Tuning an antibody against a manganese transport regulator

The target, a manganese transport regulator from Bacillota (possibly one domain of it): MKFRRTTEDYLKTIYLLSQKTEVHGTYIAEALRVSKPTVSISLKALEQEGYLMRDENRAFCLTEAGLKIAKATYERHQTFQTLL

The starting antibody Fv, heavy and light variable domains: VH: QVQLQQSGSEMARPGASVKLPCKASGDTFTRARIHWVKQRHGHGPEWIGNISAYNGNTNYAEKFKNKVTLTVDRSSRTVYMHLSRLTSEDSAVYYCTRFNSSTDNYYWGQGTSLTVSS VL: DILMTQTPLSLPVSLGDQASISCRSSQNLINFDDDNELEWYLQRPGQSPKLLIYKASNRYSGVPDRFSGSGSGTDFTLKISRVEAEDLGIYYCFQSLGGRSTFGGGTKLEIK

Co-folded model of the target and the binder:
Amino acid sequence: MKFRRTTEDYLKTIYLLSQKTEVHGTYIAEALRVSKPTVSISLKALEQEGYLMRDENRAFCLTEAGLKIAKATYERHQTFQTLL
Amino acid sequence: QVQLQQSGSEMARPGASVKLPCKASGDTFTRARIHWVKQRHGHGPEWIGNISAYNGNTNYAEKFKNKVTLTVDRSSRTVYMHLSRLTSEDSAVYYCTRFNSSTDNYYWGQGTSLTVSS
Amino acid sequence: DILMTQTPLSLPVSLGDQASISCRSSQNLINFDDDNELEWYLQRPGQSPKLLIYKASNRYSGVPDRFSGSGSGTDFTLKISRVEAEDLGIYYCFQSLGGRSTFGGGTKLEIK
Repeated sequence: MKFRRTTEDYLKTIYLLSQKTEVHGTYIAEALRVSKPTVSISLKALEQEGYLMRDENRAFCLTEAGLKIAKATYERHQTFQTLL
Repeated sequence: QVQLQQSGSEMARPGASVKLPCKASGDTFTRARIHWVKQRHGHGPEWIGNISAYNGNTNYAEKFKNKVTLTVDRSSRTVYMHLSRLTSEDSAVYYCTRFNSSTDNYYWGQGTSLTVSS
Repeated sequence: DILMTQTPLSLPVSLGDQASISCRSSQNLINFDDDNELEWYLQRPGQSPKLLIYKASNRYSGVPDRFSGSGSGTDFTLKISRVEAEDLGIYYCFQSLGGRSTFGGGTKLEIK
């Protein structure tokens, strides 16, 4: 299978969660329906690539670069929903 | 030296609103997450909620989500707790706290004593 | 929200005794980083709560080694090997899993 959760799916999900609550890995795993080990690997990669950081309570926060991608992905999704 | 500065005492009338400050000093504020704790005299502490200094996102205990609003002013390094529609049950000491997991440093403000009375 | 249950509610001791306080959570407190999000606080009369133990077993800076925390998941214990007068007060466990926190009901450590 070629399809998997993309960087864009993760960043959009974190963006949406952050509007409602402090973002933790278990919330991301629940929202994406992905196992904890898979989410952990992906989040570490996103942090290393400069899209994600953790605050003093280890909550996940989008960097400026991550937020740009998340907003663009969200806007693309909203445009698709409007056409349907 | 990192410290959390709170006002010592506040007075308010029932039905009013109040805004309690918590000012951080001594280090960077950008990654801080400030928590608030309520303690009524003779009772145990209750966690109210927290706010990120980075992006302003909040988390509230269910009991407090319709009573409390947290805001942050990053330029003054101050978090504010807004309490609305005050009653005598809101008379308590309110602490702000901060934990830096990278340095294992934990900080408590000295607390603000709020008295709500006619 | 996660319920935190402490036992006993009151623990009368003589100075020099060992004390043991239990805390049970309604949910597993192991976080995404495989740490227990469980803290122990002591509150003396007229003071704010003071952190003793974080991540279930780590003593906070300046806390005497007569305090020890143990347990994982849902069951946690604070032990004081030899109680001193300064140890009297109310002990609280505190969970911080998932950014939403809860204090336990407290255990009062007092002289017989």

The site centers on a stretch of strand and loop from M53 to T63, flanked by residues T21 to Y27 and a helix bearing K36, V39 and S40. Antibody residues are always marked heavy or light, and unmarked residues are the target's. Numbering runs sequentially along each chain, not by an antibody scheme.

All structures and changes in binding here are computed, not measured. Each candidate is built on and compared with the current lead, initially the starting antibody.

What do heavy N50P and N55E with light D33E and G98I do? Prediction: the candidate is far inferior by the score. No reliable pose emerges. Proline cannot reproduce heavy N50's hydrogen bond to E22, and the longer glutamate may misplace light D33's salt bridges to R54 and R58.

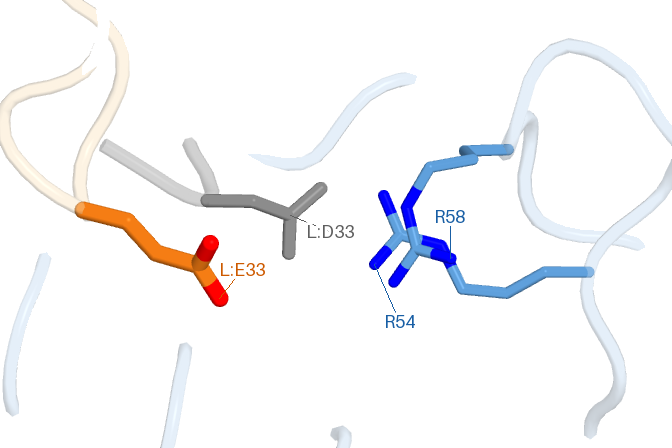
Light D33E laid onto the earlier pose near R54 and R58, with old side chains gray, new ones orange and target residues blue. In every panel, a dashed line is a polar contact in that particular model; the text follows the consensus of the predictions, so the two can differ.

How about heavy T58V with light F32I, D33Q and G98S? Prediction: the set is roughly neutral, and the lead stays. The antibody sits differently, though. Light I32 leaves the K36 helix for a patch including Y15, L16 and Y74, while light Q33 trades salt bridges for a hydrogen bond to T13. This says little about their fit at the original site.

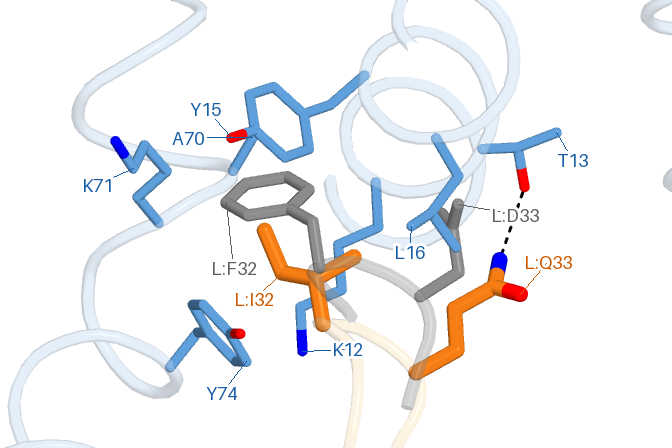
Light F32I and D33Q near T13, Y15, L16 and Y74, with the old binder laid onto the new pose.

What follows from heavy S101Y with light N31D, F32Y and G98N? Prediction: a much poorer predicted binder. It has no dependable placement. Heavy S101 hydrogen-bonds to the E56 backbone and light F32 nestles against G25 and the K36 helix, so added bulk may crowd either spot.

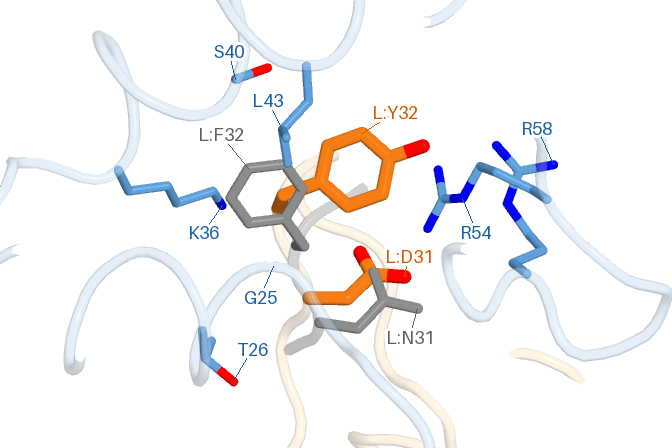
Light F32Y and N31D laid onto the earlier pose near G25, K36 and S40.

And heavy R33H and N100K with light F32A and G99Y? Prediction: these are expected to hurt badly. The pose becomes uncertain. Histidine is shorter and usually uncharged, a doubtful stand-in for heavy R33's salt bridges to E22 and D55, and alanine removes the light F32 ring.

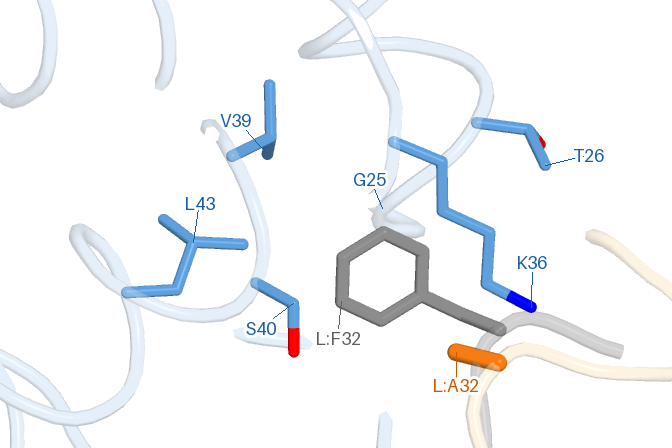
Light F32A laid onto the earlier pose near G25, K36, V39 and S40.

What if light F32Y, L38F and G98L come together? Prediction: the candidate underperforms heavily in silico. All three enlarge their residues: light F32 at the helix, light G98 where its backbone bonds to Y27, and light L38 away from any steady contact. Without a trustworthy pose, the cause stays open.

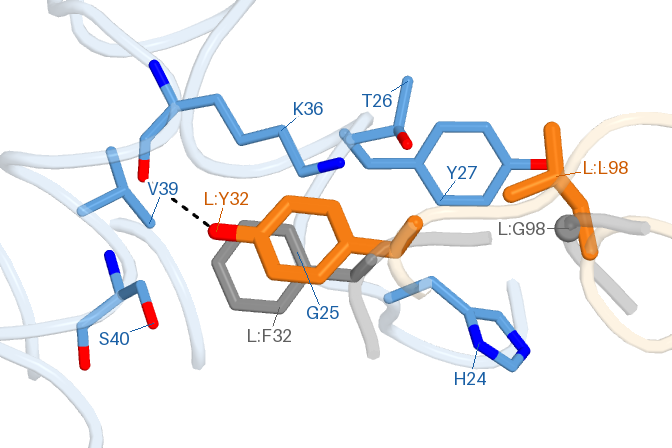
Light F32Y and G98L with G25, T26, Y27 and K36.

How do heavy S101Q and S102D with light G98N fare? Prediction: the candidate is far superior by the score and becomes the current lead. Heavy position 102, previously without steady contact, now forms a salt bridge with R58. Light N98 keeps the backbone bond to Y27, leans on that residue and hydrogen-bonds to T26. Heavy Q101 only grazes E56, losing the serine's bonds. The new charge pair and polar contact plausibly outweigh that loss, though neither is tested alone.

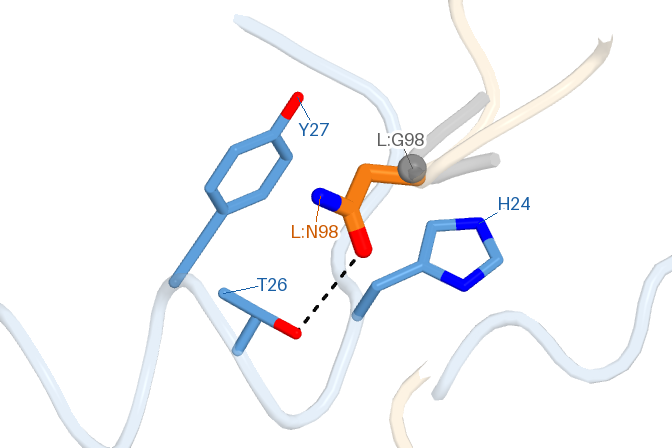
Light G98N beside H24, T26 and Y27.

What comes of heavy N57Q and F99N with light D33Y? Prediction: the combination is predicted to be very harmful. No convincing complex forms. In the lead, heavy N57 bonds to the backbone of S18 and T21, heavy F99 brushes E56, and light D33 pairs with R54 and R58. Which change matters is unclear from this candidate.

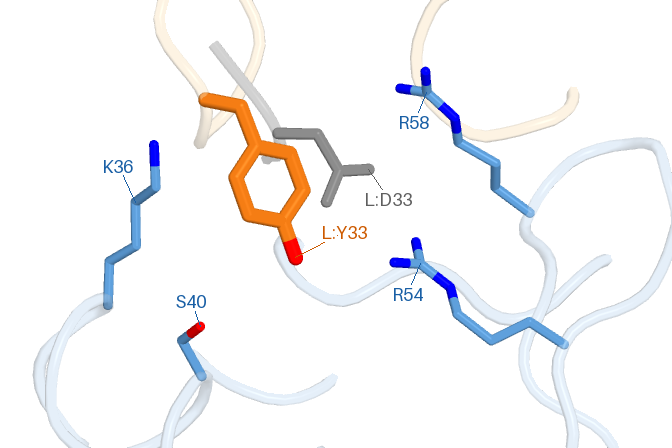
Light D33Y laid onto the earlier pose near R54 and R58.

What about heavy Y54R and N59S with light F32Y? Prediction: predicted binding is much poorer. Heavy R54 keeps C61 and bonds to the L62 backbone, but gives up the tyrosine's contact with M53 and T63. The shorter heavy S59 loses hydrogen bonds to T21 and E22, and light Y32 loses V39 and S40. The interface thins at all three places.

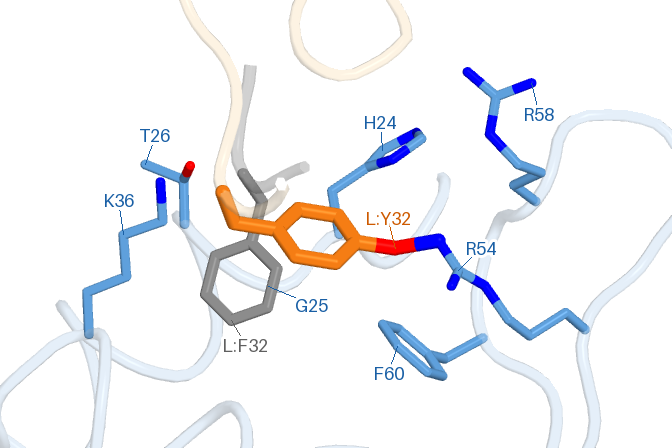
Light F32Y near G25, T26 and K36.

How does the lead respond to heavy R98A and F99Y with light N31Q and N98L? Prediction: it underperforms by a wide margin in silico. Alanine removes heavy R98's salt bridge with E56, and leucine cannot make light N98's side-chain bond to T26. The antibody shifts, putting light L98 against Y74, perhaps because those anchors are gone.

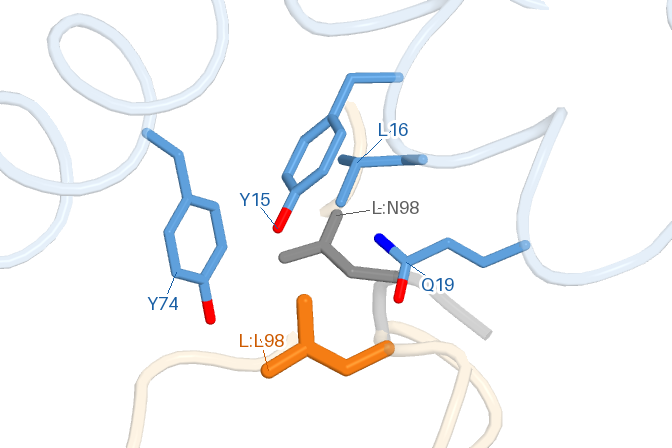
Light N98L near Y15, L16, Q19 and Y74, with the old binder laid onto the new pose.

What happens with heavy Y54W and T58A plus light F32Y? Prediction: the result is far inferior by the score. Light Y32 keeps its packing this time and bonds to the K36 and S40 backbone. Heavy W54, however, loses M53 and T63, as arginine did, and heavy N57 loses its bond to T21. The larger ring may fit this surface poorly.

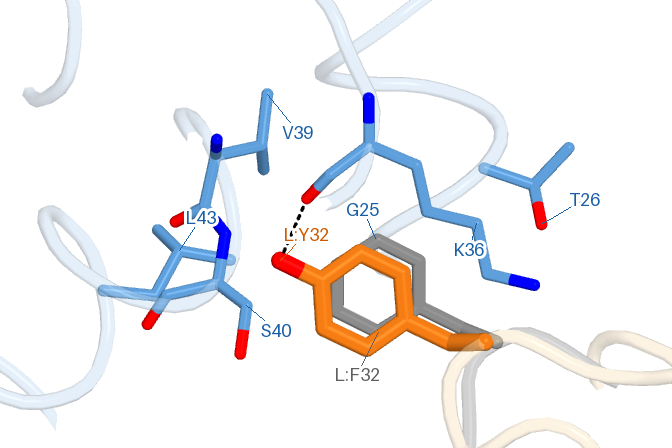
Light F32Y against G25, K36, V39 and S40.

And heavy R33L with light F32V, D33N and R100T? Prediction: the set is expected to hurt greatly. The model finds no firm pose. Neutral residues replace both heavy R33, which pairs with E22 and D55, and light D33, which pairs with R54 and R58. Valine also offers the helix less surface than light F32.

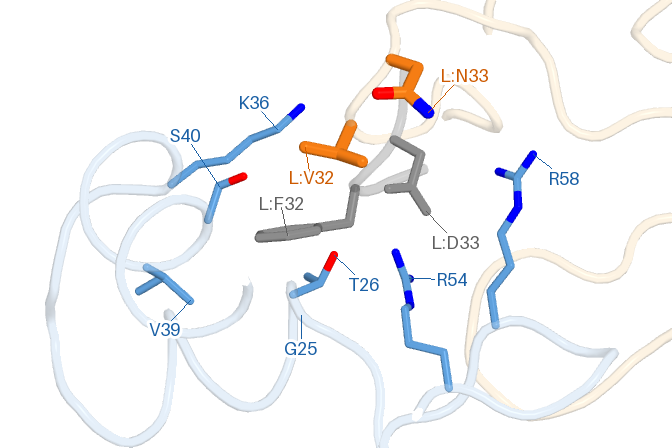
Light F32V and D33N laid onto the earlier pose near K36, V39, R54 and R58.

What do heavy R31H and R98Y with light K55E bring? Prediction: a far poorer predicted binder. Its placement is unresolved. Heavy R31 normally lies along M53, and heavy R98 neutralizes E56, which tyrosine cannot do. Light K55 has no steady contact to lose, so suspicion falls more on the heavy substitutions.

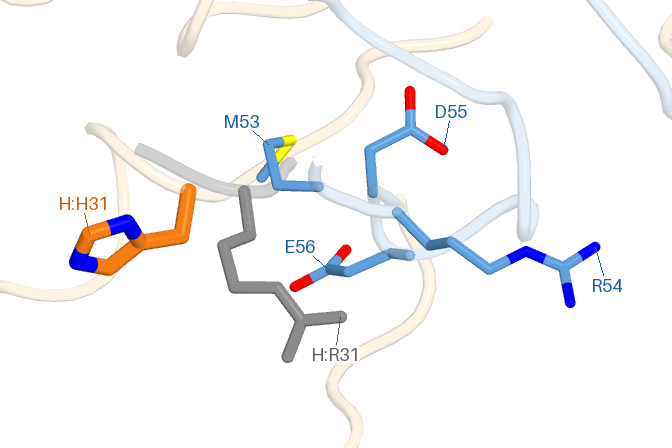
Heavy R31H laid onto the earlier pose near M53, R54 and E56.

How about heavy N55H, T58I and N100F with light R100Y? Prediction: the candidate is plainly inferior by the score. Heavy H55 still touches C61, but the other three make no steady contact, and heavy N100's packing against E56 is gone. Heavy Y54 also slips off T63. The added hydrophobic surface apparently finds no partner.

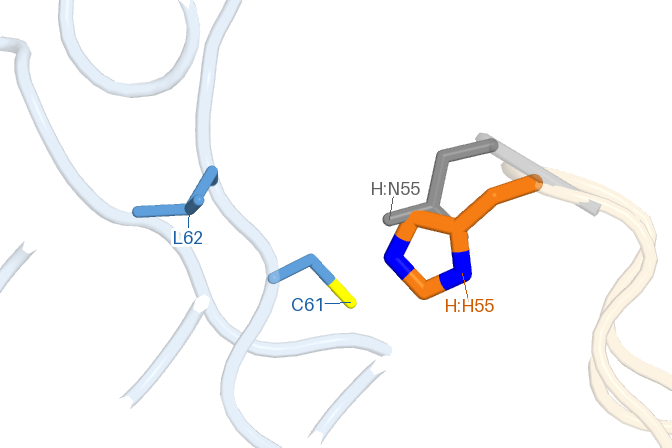
Heavy N55H beside C61 and L62.

What follows from heavy R33Y with light F32Y, D33E and N98D? Prediction: these are predicted to be severely harmful. No credible pose remains. Tyrosine removes heavy R33's charge beside E22 and D55, a possible cause, while the light substitutions alter contacts with the helix, both arginines and T26.

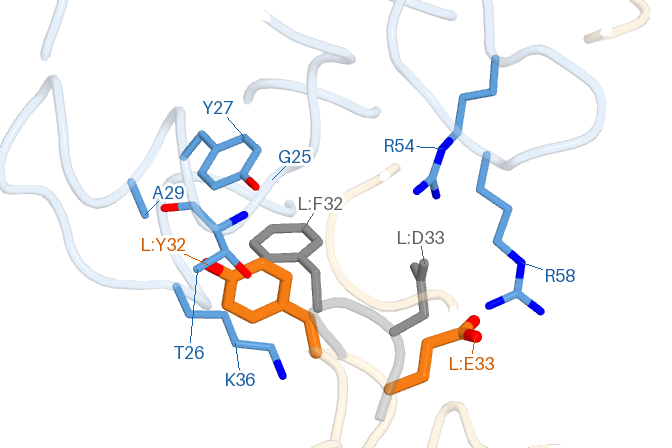
Light F32Y and D33E laid onto the earlier pose near G25, K36, R54 and R58.

What do heavy R31K and F99N with light D33Y and E37L do? Prediction: the candidate clearly outperforms in silico and becomes the current lead. Heavy K31 keeps the M53 contact and the backbone bond to E56. Heavy N99 adds hydrogen bonds to the target's N57, a polar partner that suits an amide. Light Y33 swaps its salt bridges for packing along R54 and R58 and a hydrogen bond to R54, while heavy D102 now pairs with both arginines. Light L37 makes no steady contact.

Heavy F99N and light D33Y fared badly alongside heavy N57Q, so either that substitution was the obstacle or they need their new companions.

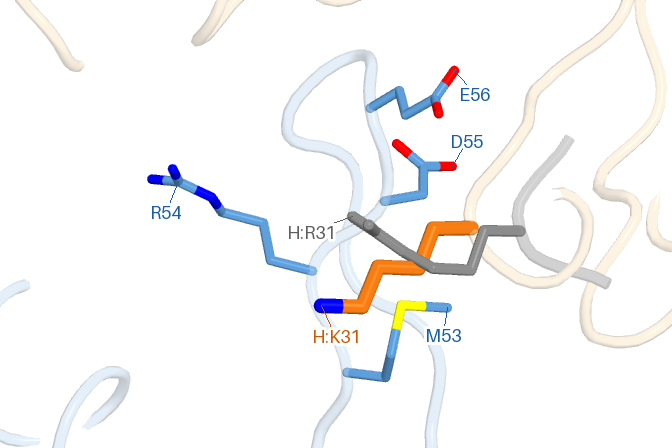
Heavy R31K beside M53, R54 and E56.

What comes of heavy Y54N, N100D, Q101Y and D102N? Prediction: they are expected to hurt a great deal. The complex loses any reliable pose. Heavy D102's charge and heavy Y54's ring both disappear, and heavy D100 would put an acid beside E56. Tyrosine may also disturb heavy Q101's backbone bonds to E56 and R58.

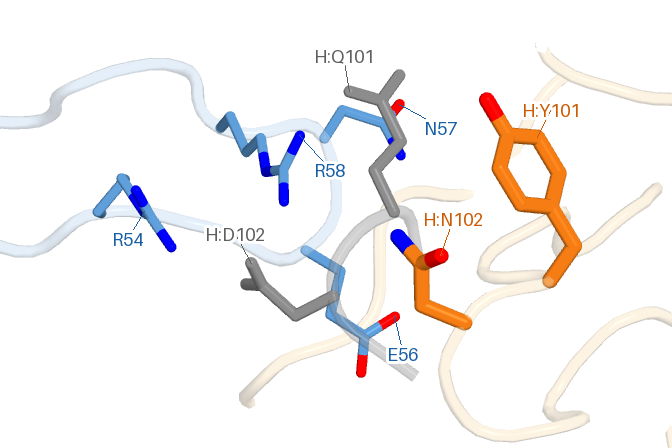
Heavy Q101Y and D102N laid onto the earlier pose near R54, E56 and R58.

And heavy T28I and R33V with light D35E? Prediction: a plainly poorer predicted binder. Heavy V33 touches D55 and N57 but cannot form the salt bridges to E22 and D55. Heavy I28 loses a hydrogen bond to E56, and heavy N50 loses one to E22. Light E35 keeps its R58 salt bridge, so the heavy-chain losses are the likelier cause.

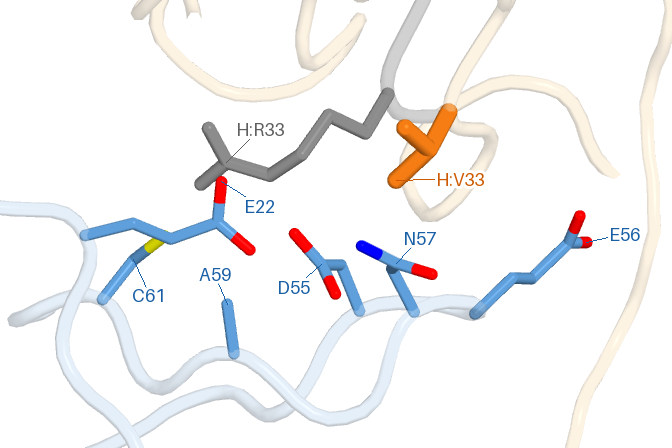
Heavy R33V near E22, D55 and N57.

What about heavy N50D, Y54F and N99R with light F32T? Prediction: the candidate is far inferior by the score. Heavy F54 keeps all the tyrosine's packing. But heavy D50 replaces a hydrogen bond to E22 with a nearby like charge, heavy R99 loses the bonds to N57, and light T32 abandons the helix. Those three look the more costly.

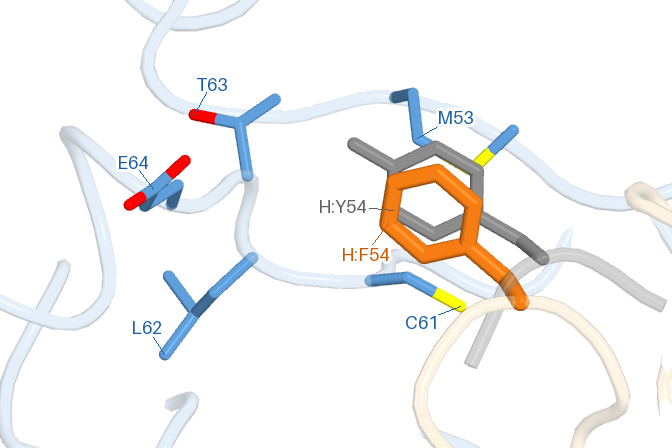
Heavy Y54F against M53, C61 and T63.

The best design overall carries heavy R31K, F99N, S101Q and S102D with light D33Y, E37L and G98N. It is a far better predicted binder than the start, with a confidently modelled interface.

Its sequence: VH: QVQLQQSGSEMARPGASVKLPCKASGDTFTKARIHWVKQRHGHGPEWIGNISAYNGNTNYAEKFKNKVTLTVDRSSRTVYMHLSRLTSEDSAVYYCTRNNQDTDNYYWGQGTSLTVSS VL: DILMTQTPLSLPVSLGDQASISCRSSQNLINFYDDNLLEWYLQRPGQSPKLLIYKASNRYSGVPDRFSGSGSGTDFTLKISRVEAEDLGIYYCFQSLNGRSTFGGGTKLEIK

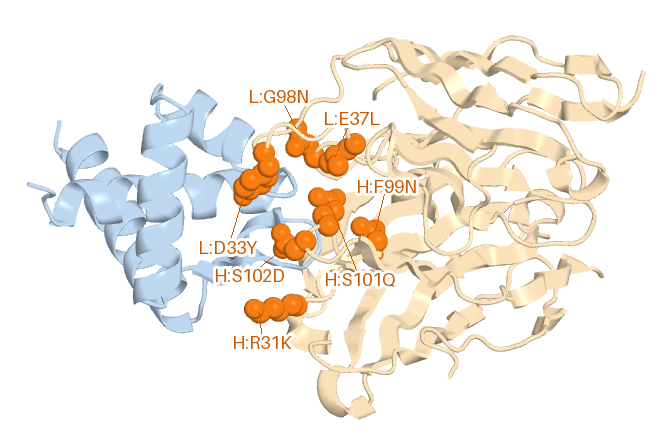
The whole final complex, with the target pale blue, the binder pale orange and side chains that differ from the start as orange spheres.

What does this target want? Since substitutions came in groups, the individual preferences are inferences. The predictions favor matched charges: arginine at heavy 33 for E22 and D55, arginine at heavy 98 for E56, and aspartate at heavy 102 for R54 and R58. With that aspartate present, light 33 can be a tyrosine lying along the arginines. Acids at light 34 and 35 meet K36 and R58.

Around these, the predictions favor small polar side chains: asparagine at heavy 50 and 59 for E22, at heavy 99 for N57, and at light 98 beside Y27, with threonine at heavy 28 for E56. Heavy K31 and Q101 hold the backbone around E56. Packing comes from a tyrosine-sized ring at heavy 54, across M53, C61 and T63, and phenylalanine at light 32, against the K36 helix.

They argue against removing either heavy-chain arginine anchor, placing acids beside E22 or E56, and putting tyrosine at heavy 101. No candidate that replaces light F32 improves on its lead, even with a change as modest as tyrosine.